# Mutating a minibinder against a retrovirus-related Pol polyprotein

The target is the retrovirus-related Pol polyprotein of Elysia marginata, possibly a single domain of it.

Target sequence: MSSAAGPRNQQLFLTDSYSGRRFLVDTGAQVSAVPASRFDRRSGPNDNPLQAANGTTIATYGSRNVSLCFNGRTYTARLIVADIRQPLLGADFSGSIIYW

Starting binder sequence: MSKEELIKIAEDLKERILALIKKLAKNEKAYNKARKVLEMLISDIKKGDADSEDVADVFEIIESYLNNISEEAFEELRELFSQLRDVVEKLQAQ

Predicted structure:
Amino acid sequence: MSSAAGPRNQQLFLTDSYSGRRFLVDTGAQVSAVPASRFDRRSGPNDNPLQAANGTTIATYGSRNVSLCFNGRTYTARLIVADIRQPLLGADFSGSIIYW
Amino acid sequence: MSKEELIKIAEDLKERILALIKKLAKNEKAYNKARKVLEMLISDIKKGDADSEDVADVFEIIESYLNNISEEAFEELRELFSQLRDVVEKLQAQ
């Protein structure tokens, strides 16, 4: 797992007009993910955690397909529901929006 | 507007959302999953335990259970949830 942020790079964000969420675009990440809601957490974490760049594990609560709208275009994304604070678009999604 | 009137509006929206979900769900399992999370949200709204972010979260979850609905259906569902969010915001202002 890796971060898009670096010493010389500005972070790229896309705002989903349906939810208002700002997604960090991180082409070094293998997956796309959103913060778990309290409704997601009621079932408890599943047995498929993610691994953060610092080696710690991140609990997950499943995945879902959602509609997102970036710059007036609608996309479907598969998002892992996880104990994160920052919504994330990884390499699994970035190919469907742009050619990087 | 009174708390009782706002709760009545939330109940009316629940019924309208359920009717739409019933038309859109591909099978009874998907319908029941969507119904259950909506009922949890409405119960929390009536107890004063929900905010607008909870409404958005539940909309997203229900969209995923319905899976691959038409753009027209998506917008219809979005509008109903937008009205439910407005009710929640007014309840919180009291």

Nothing here is measured: every structure and every outcome is a computed prediction.

## Arg78 to His

Changing binder Arg78 to His is predicted to boost binding, and the mutation is kept. On helix 4, the arginine rests against target Tyr18, whereas the histidine hydrogen-bonds to that residue's backbone. The shorter side chain may be better placed to meet this loop's main chain.

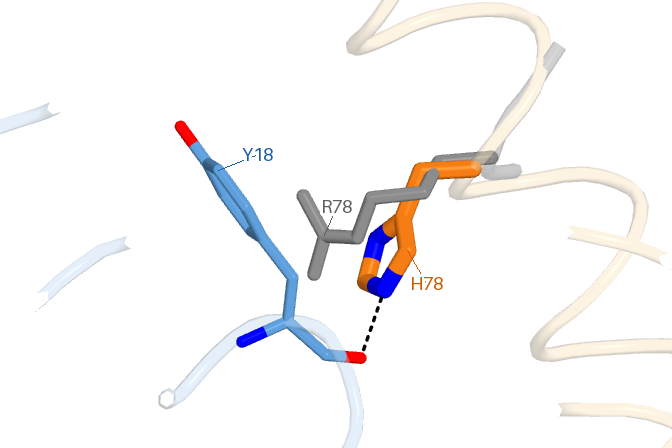
Arg78 to His beside target Tyr18, with the old side chain in gray, the new one in orange and the target in blue. Here and below, any dashes link polar atoms that lie close in one sampled model; the text goes by what most predictions agree on, which may be fewer bonds.

## Ala50 to Ile

Ala50 to Ile leaves predicted affinity about level and is not adopted. Either side chain at this binder loop position only grazes target Arg38, so the added bulk finds little to touch.

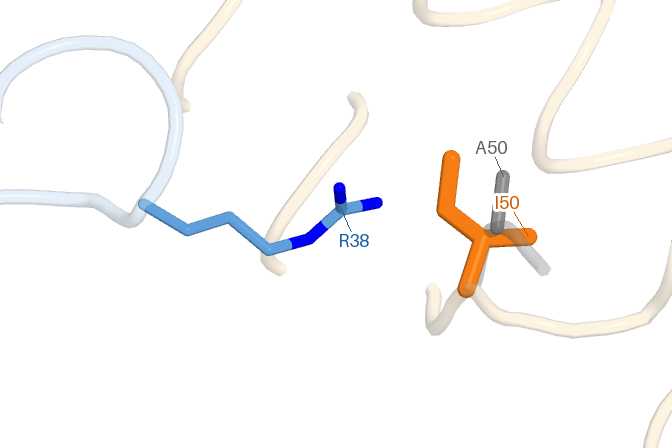
Ala50 to Ile, with target Arg38.

## Glu60 to Gly and Ile62 to Val

Together, Glu60 to Gly and Ile62 to Val are computed to be favorable, and both carry forward. Binder Glu60, on helix 3, forms salt bridges with target Arg21 and Arg64 but also lies near the target's negatively charged Asp16. Glycine only brushes target Arg64 and Val66, and binder Ile61 now settles against that arginine. Relieved repulsion and new packing may outweigh the lost bridges. Position 62 has no persistent target contact before or after, though its contribution cannot be separated.

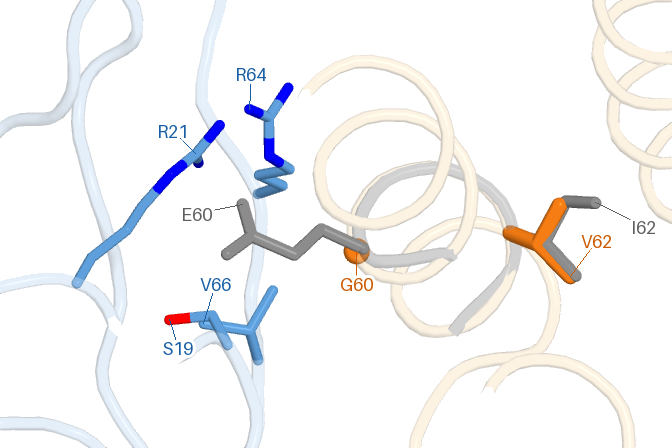
Glu60 to Gly and Ile62 to Val, with target Ser19, Arg21, Arg64 and Val66.

## Asp57 to Leu, Val58 to Ala and Gly60 to Pro

With Asp57 to Leu, Val58 to Ala and Gly60 to Pro, predicted affinity falls sharply, and the variant is dropped. Binder Leu57 still touches target Arg21 but loses the salt bridge to it and the contact with target Ser37. Binder Ala58 stays against target Phe39, and Pro60 meets target Val66. Likely costs are the missing charge pair and proline's tendency to disrupt a helix.

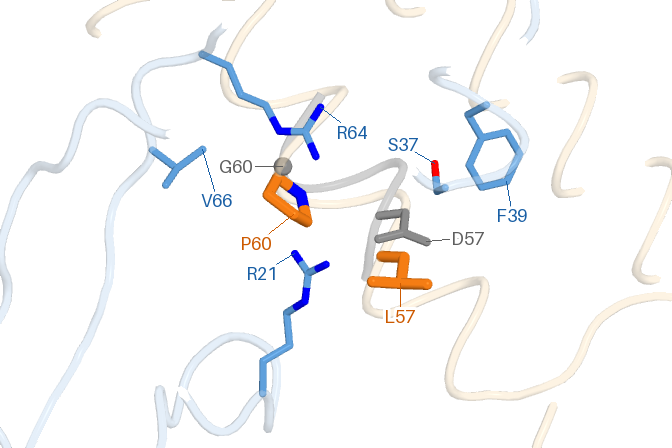
Asp57 to Leu and Gly60 to Pro, with target Arg21, Ser37, Phe39, Arg64 and Val66.

## Asp44 to Glu and Ser64 to Lys

By the score, Asp44 to Glu with Ser64 to Lys is far inferior to the best design so far, which stands. Binder Glu44, on helix 2, preserves the salt bridge to target Arg38. Binder Ser64 lies against target Arg64 and hydrogen-bonds to the backbone of target Asn65; lysine does neither, and neighboring binder Glu63 loses its packing against target Val66 and Ser67. A long, positive side chain probably fits poorly beside the arginine on this strand.

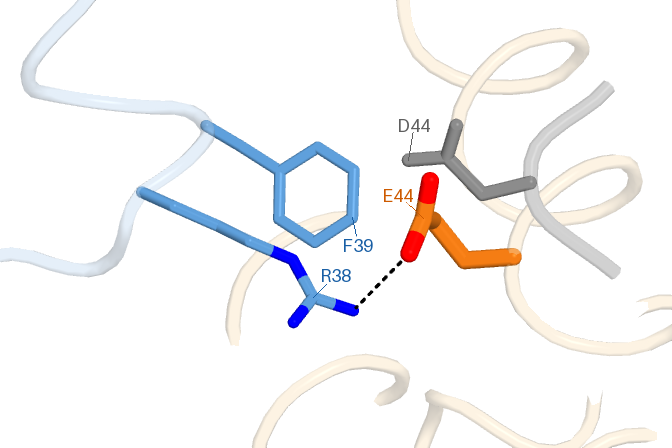
Asp44 to Glu, with target Arg38 and Phe39.

## Ser64 to Ile and Phe74 to His

Ser64 to Ile plus Phe74 to His is predicted to diminish binding greatly and is discarded. The complex cannot be modelled reliably, so the new contacts are unknown. Isoleucine lacks serine's hydrogen-bonding hydroxyl, and histidine is more polar than binder Phe74, which sits against target Tyr18 and Ser67. Either change could matter.

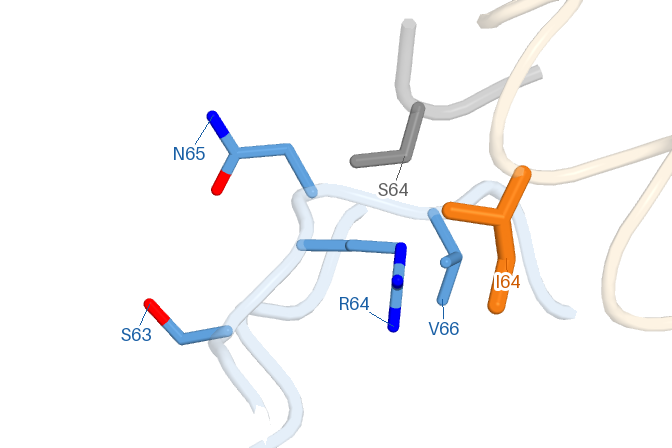
Ser64 to Ile, with target Ser63, Arg64, Asn65 and Val66.

## Gly60 to Glu, Glu63 to Gln and Phe74 to Ser

The combination of Gly60 to Glu, Glu63 to Gln and Phe74 to Ser is computed to be strongly unfavorable and is not kept. Binder Glu60 regains its salt bridges but again approaches target Asp16, while binder Ile61 leaves target Arg64. Binder Gln63 retains the hydrogen bond to the backbone of target Ser67 but loses the second bond and the packing there. Binder Ser74 hydrogen-bonds to that same serine, perhaps a poor exchange for an aromatic ring's contacts.

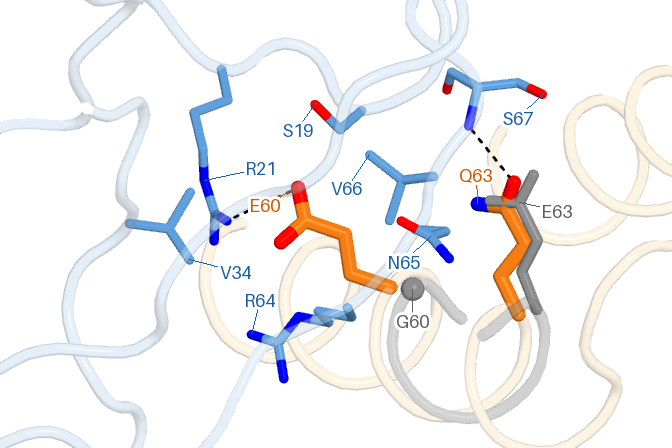
Gly60 to Glu and Glu63 to Gln, with target residues including Arg21, Arg64, Val66 and Ser67.

## Met40 to Gln and Ser64 to Asp

Predicted affinity rises with Met40 to Gln and Ser64 to Asp, making this the best design so far. Binder Gln40, on helix 2, keeps methionine's contact with target Phe39 but not with target Arg42. Binder Asp64 reproduces serine's contacts with target Arg64 and the Asn65 backbone. Elsewhere, binder Arg85 gains a hydrogen bond to the backbone of target Ser19. These modest shifts do not reveal which mutation helps.

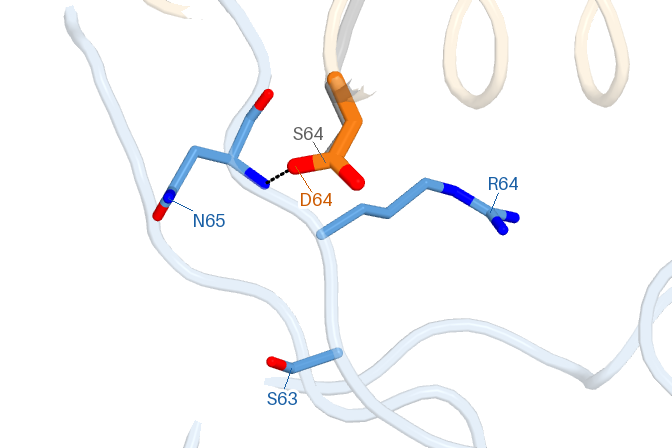
Ser64 to Asp, with target Ser63, Arg64 and Asn65.

## Glu63 to Asp and Arg85 to Leu

Glu63 to Asp with Arg85 to Leu is far inferior by the score and is set aside. Binder Glu63 lies along target Val66 and Ser67, hydrogen-bonding to both the backbone and the side chain of the serine. Aspartate has the same charge but is one carbon shorter and hardly reaches the strand, which suggests that length matters. Binder Leu85 also gives up the bond to target Ser19.

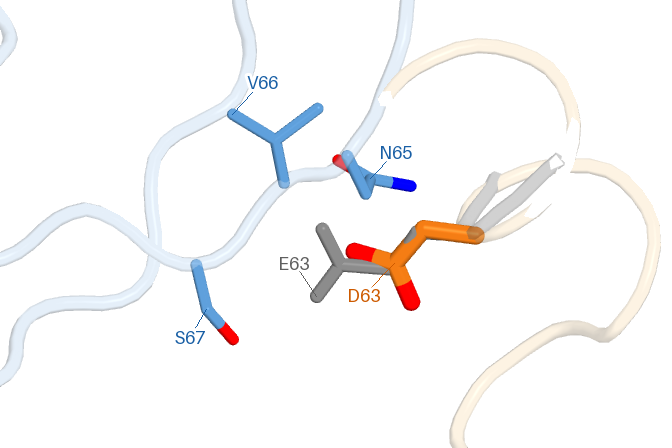
Glu63 to Asp, with target Asn65, Val66 and Ser67.

## Asp57 to Glu and Glu75 to Ala

Asp57 to Glu and Glu75 to Ala are jointly predicted to diminish binding, so neither stays. The longer binder Glu57 adds a salt bridge to target Arg64 but comes near the like charge of target Asp40. On helix 4, Ala75 loses glutamate's hydrogen bond to target Tyr18. An extra salt bridge may not pay when it brings repulsion with it.

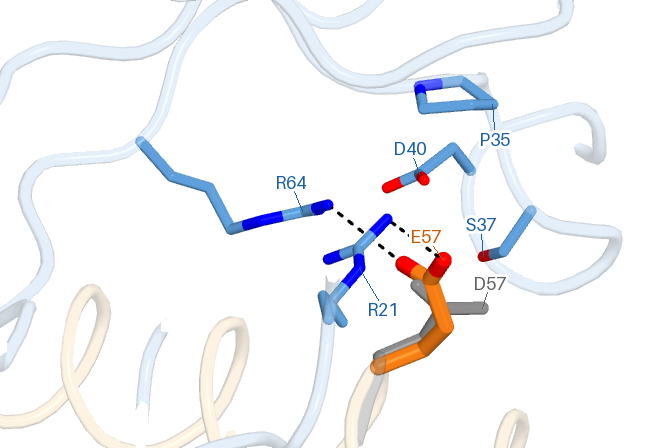
Asp57 to Glu, with target Arg21, Ser37, Asp40 and Arg64.

## Val37 to Pro, Glu63 to Asn and Arg85 to Tyr

After Val37 to Pro, Glu63 to Asn and Arg85 to Tyr, predicted affinity falls steeply, and the variant is rejected. No trustworthy bound arrangement emerges, so explanations are tentative. Proline may distort helix 2 where binder Val37 meets target Phe39, and asparagine, like aspartate, may be too short at binder position 63.

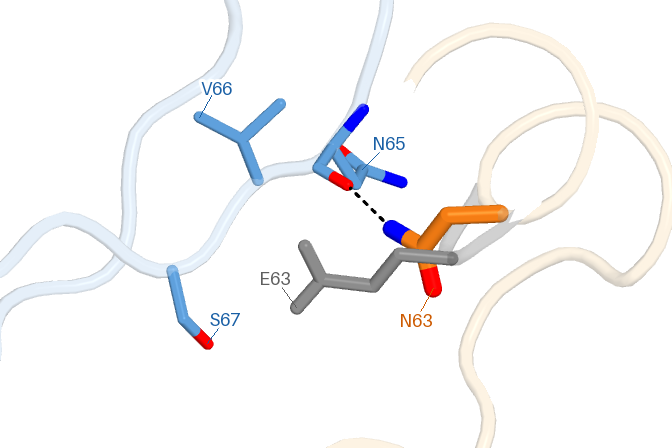
Glu63 to Asn, with target Asn65, Val66 and Ser67.

## Ala56 to Asp and Phe74 to Asn

Pairing Ala56 to Asp with Phe74 to Asn is computed to be unfavorable, and the best design so far stands. Binder residue 56, on helix 3, shifts its contact from target Arg21 to Ser19, and binder Glu53 and Arg85 lose their respective links to those two residues. Binder Asn74 scarcely reaches target Tyr18 and Ser67. Again the phenyl ring appears useful, although it is not changed alone.

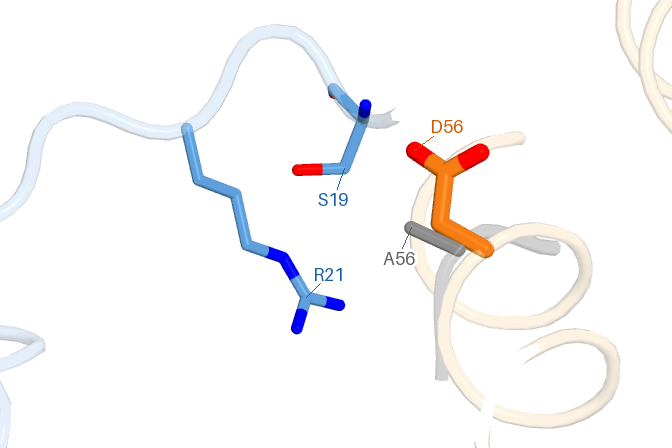
Ala56 to Asp, with target Ser19 and Arg21.

## Ala56 to Ser and Glu75 to Tyr

Ala56 to Ser with Glu75 to Tyr is computed to be roughly neutral and is not carried forward. Binder Tyr75 keeps a hydrogen bond to target Tyr18 and adds packing there. However, binder Ser56 only skims target Ser19 and Arg21, and binder Arg85 loses its hydrogen bond. Gains and losses may cancel.

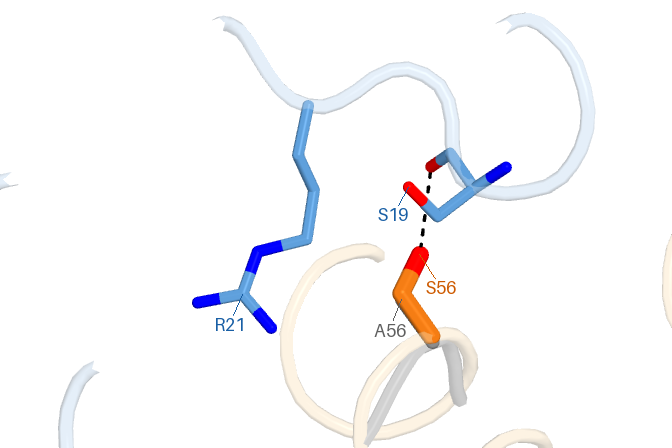
Ala56 to Ser, with target Ser19 and Arg21.

## Glu15 to Asp, Ala56 to Ile and Arg85 to His

The variant with Glu15 to Asp, Ala56 to Ile and Arg85 to His is superior by the score, and all three are kept. Binder Ile56 spans target Ser19 and Arg21, where alanine reaches only the arginine, and binder Glu53 gains a backbone hydrogen bond with target Arg21. Binder Asp15, on helix 1, and His85 make no lasting target contact, while binder Gln40 leaves target Phe39. Isoleucine's larger nonpolar surface is a plausible source of the gain, but no variant isolates it.

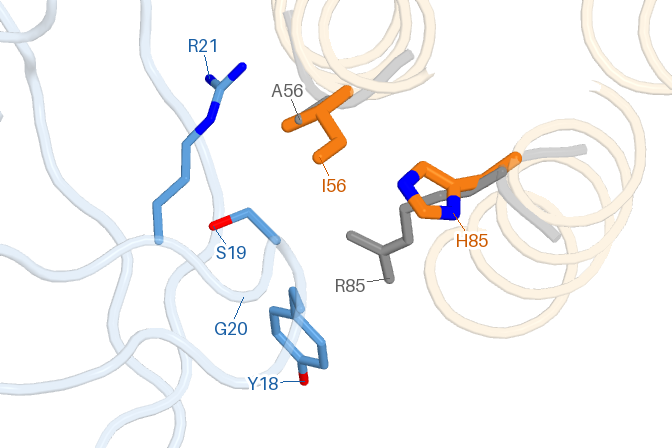
Ala56 to Ile and Arg85 to His, with target Tyr18, Ser19, Gly20 and Arg21.

## Asp64 to Gln and Glu75 to Arg

Asp64 to Gln plus Glu75 to Arg is predicted to diminish binding severely and is dropped. Binder Gln64 still touches target Arg64 but loses the hydrogen bond to the Asn65 backbone, perhaps because it is too long. Binder Arg75 no longer engages target Tyr18, and binder Glu63 loses its packing against target Ser67.

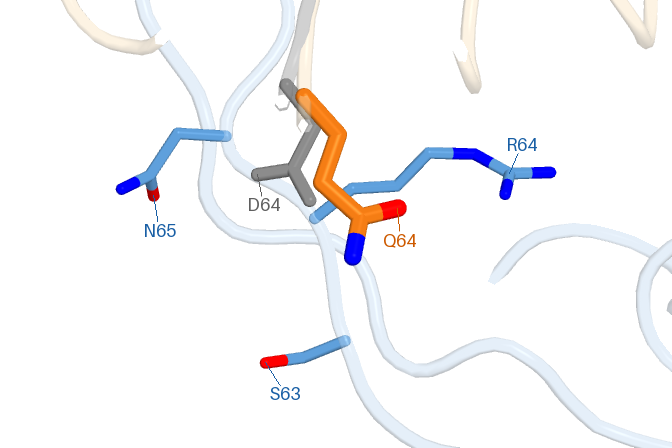
Asp64 to Gln, with target Ser63, Arg64 and Asn65.

## Leu41 to Ala

Leu41 to Ala makes little difference to predicted affinity, so leucine stays. Both side chains at this helix 2 position make only glancing contact with target Phe39. Binder Ile61 gains contact with that ring in the variant, without evident net benefit.

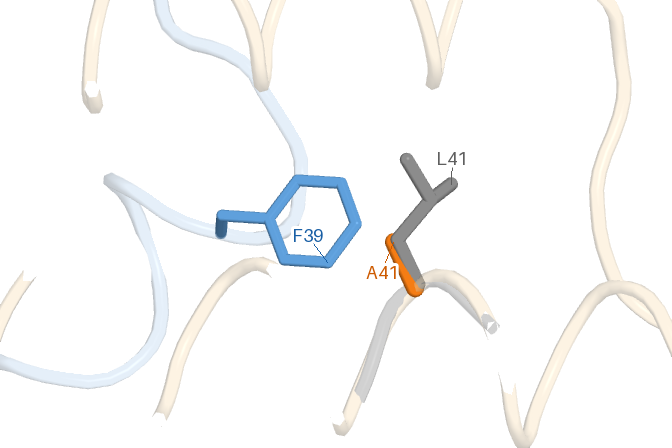
Leu41 to Ala, with target Phe39.

## Asp64 to Asn

Asp64 to Asn is about equal by the score, and aspartate is retained. Binder Asn64 preserves the contact with target Arg64 and the hydrogen bond to the Asn65 backbone, although binder Glu75 loses its bond to target Tyr18. Since a neutral residue of similar shape does as well, size and hydrogen bonding seem more important here than negative charge.

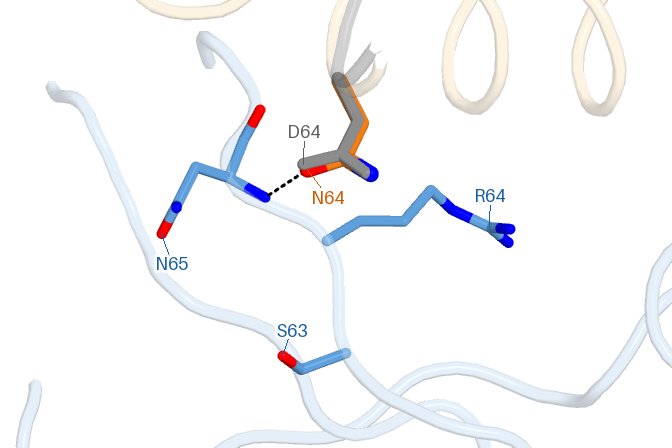
Asp64 to Asn, with target Ser63, Arg64 and Asn65.

## The final design

The best design overall carries Glu15 to Asp, Met40 to Gln, Ala56 to Ile, Glu60 to Gly, Ile62 to Val, Ser64 to Asp, Arg78 to His and Arg85 to His. It is far superior to the start by the score, and its interface is predicted with confidence.

Final binder sequence: MSKEELIKIAEDLKDRILALIKKLAKNEKAYNKARKVLEQLISDIKKGDADSEDVIDVFGIVEDYLNNISEEAFEELHELFSQLHDVVEKLQAQ

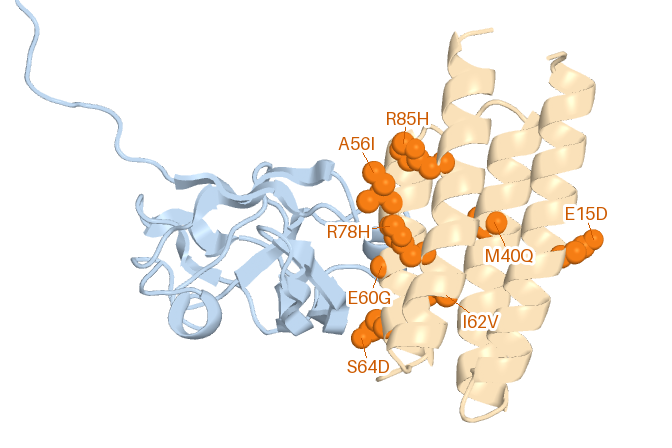
The final complex, with the target in pale blue, the binder in pale orange and side chains that differ from the start as orange spheres.

## What this target wants from a binder

Along the target strand from Arg64 to Ser67, the predictions favor glutamate's reach at binder position 63 and a short hydrogen-bonding residue, Asp or Asn, at 64. Around target Tyr18, Ser19 and Arg21, they favor binder His78, aromatic Phe74, nonpolar Ile56 and acidic Glu53 and Asp57, with a hydrogen-bonding residue at 75. At target Arg38 and Phe39, the models retain salt bridges from binder Asp44 and Asp54 and nonpolar contacts from binder Val37 and Val58.

The predictions disfavor variants with proline in the contacting helices, a shorter residue at binder position 63, Lys, Ile or Gln at 64, or a polar replacement for Phe74. They also argue against placing acids near target Asp16 or Asp40, even when these add salt bridges. Most of these preferences are inferred from combined mutations; only His78 shows a predicted gain on its own.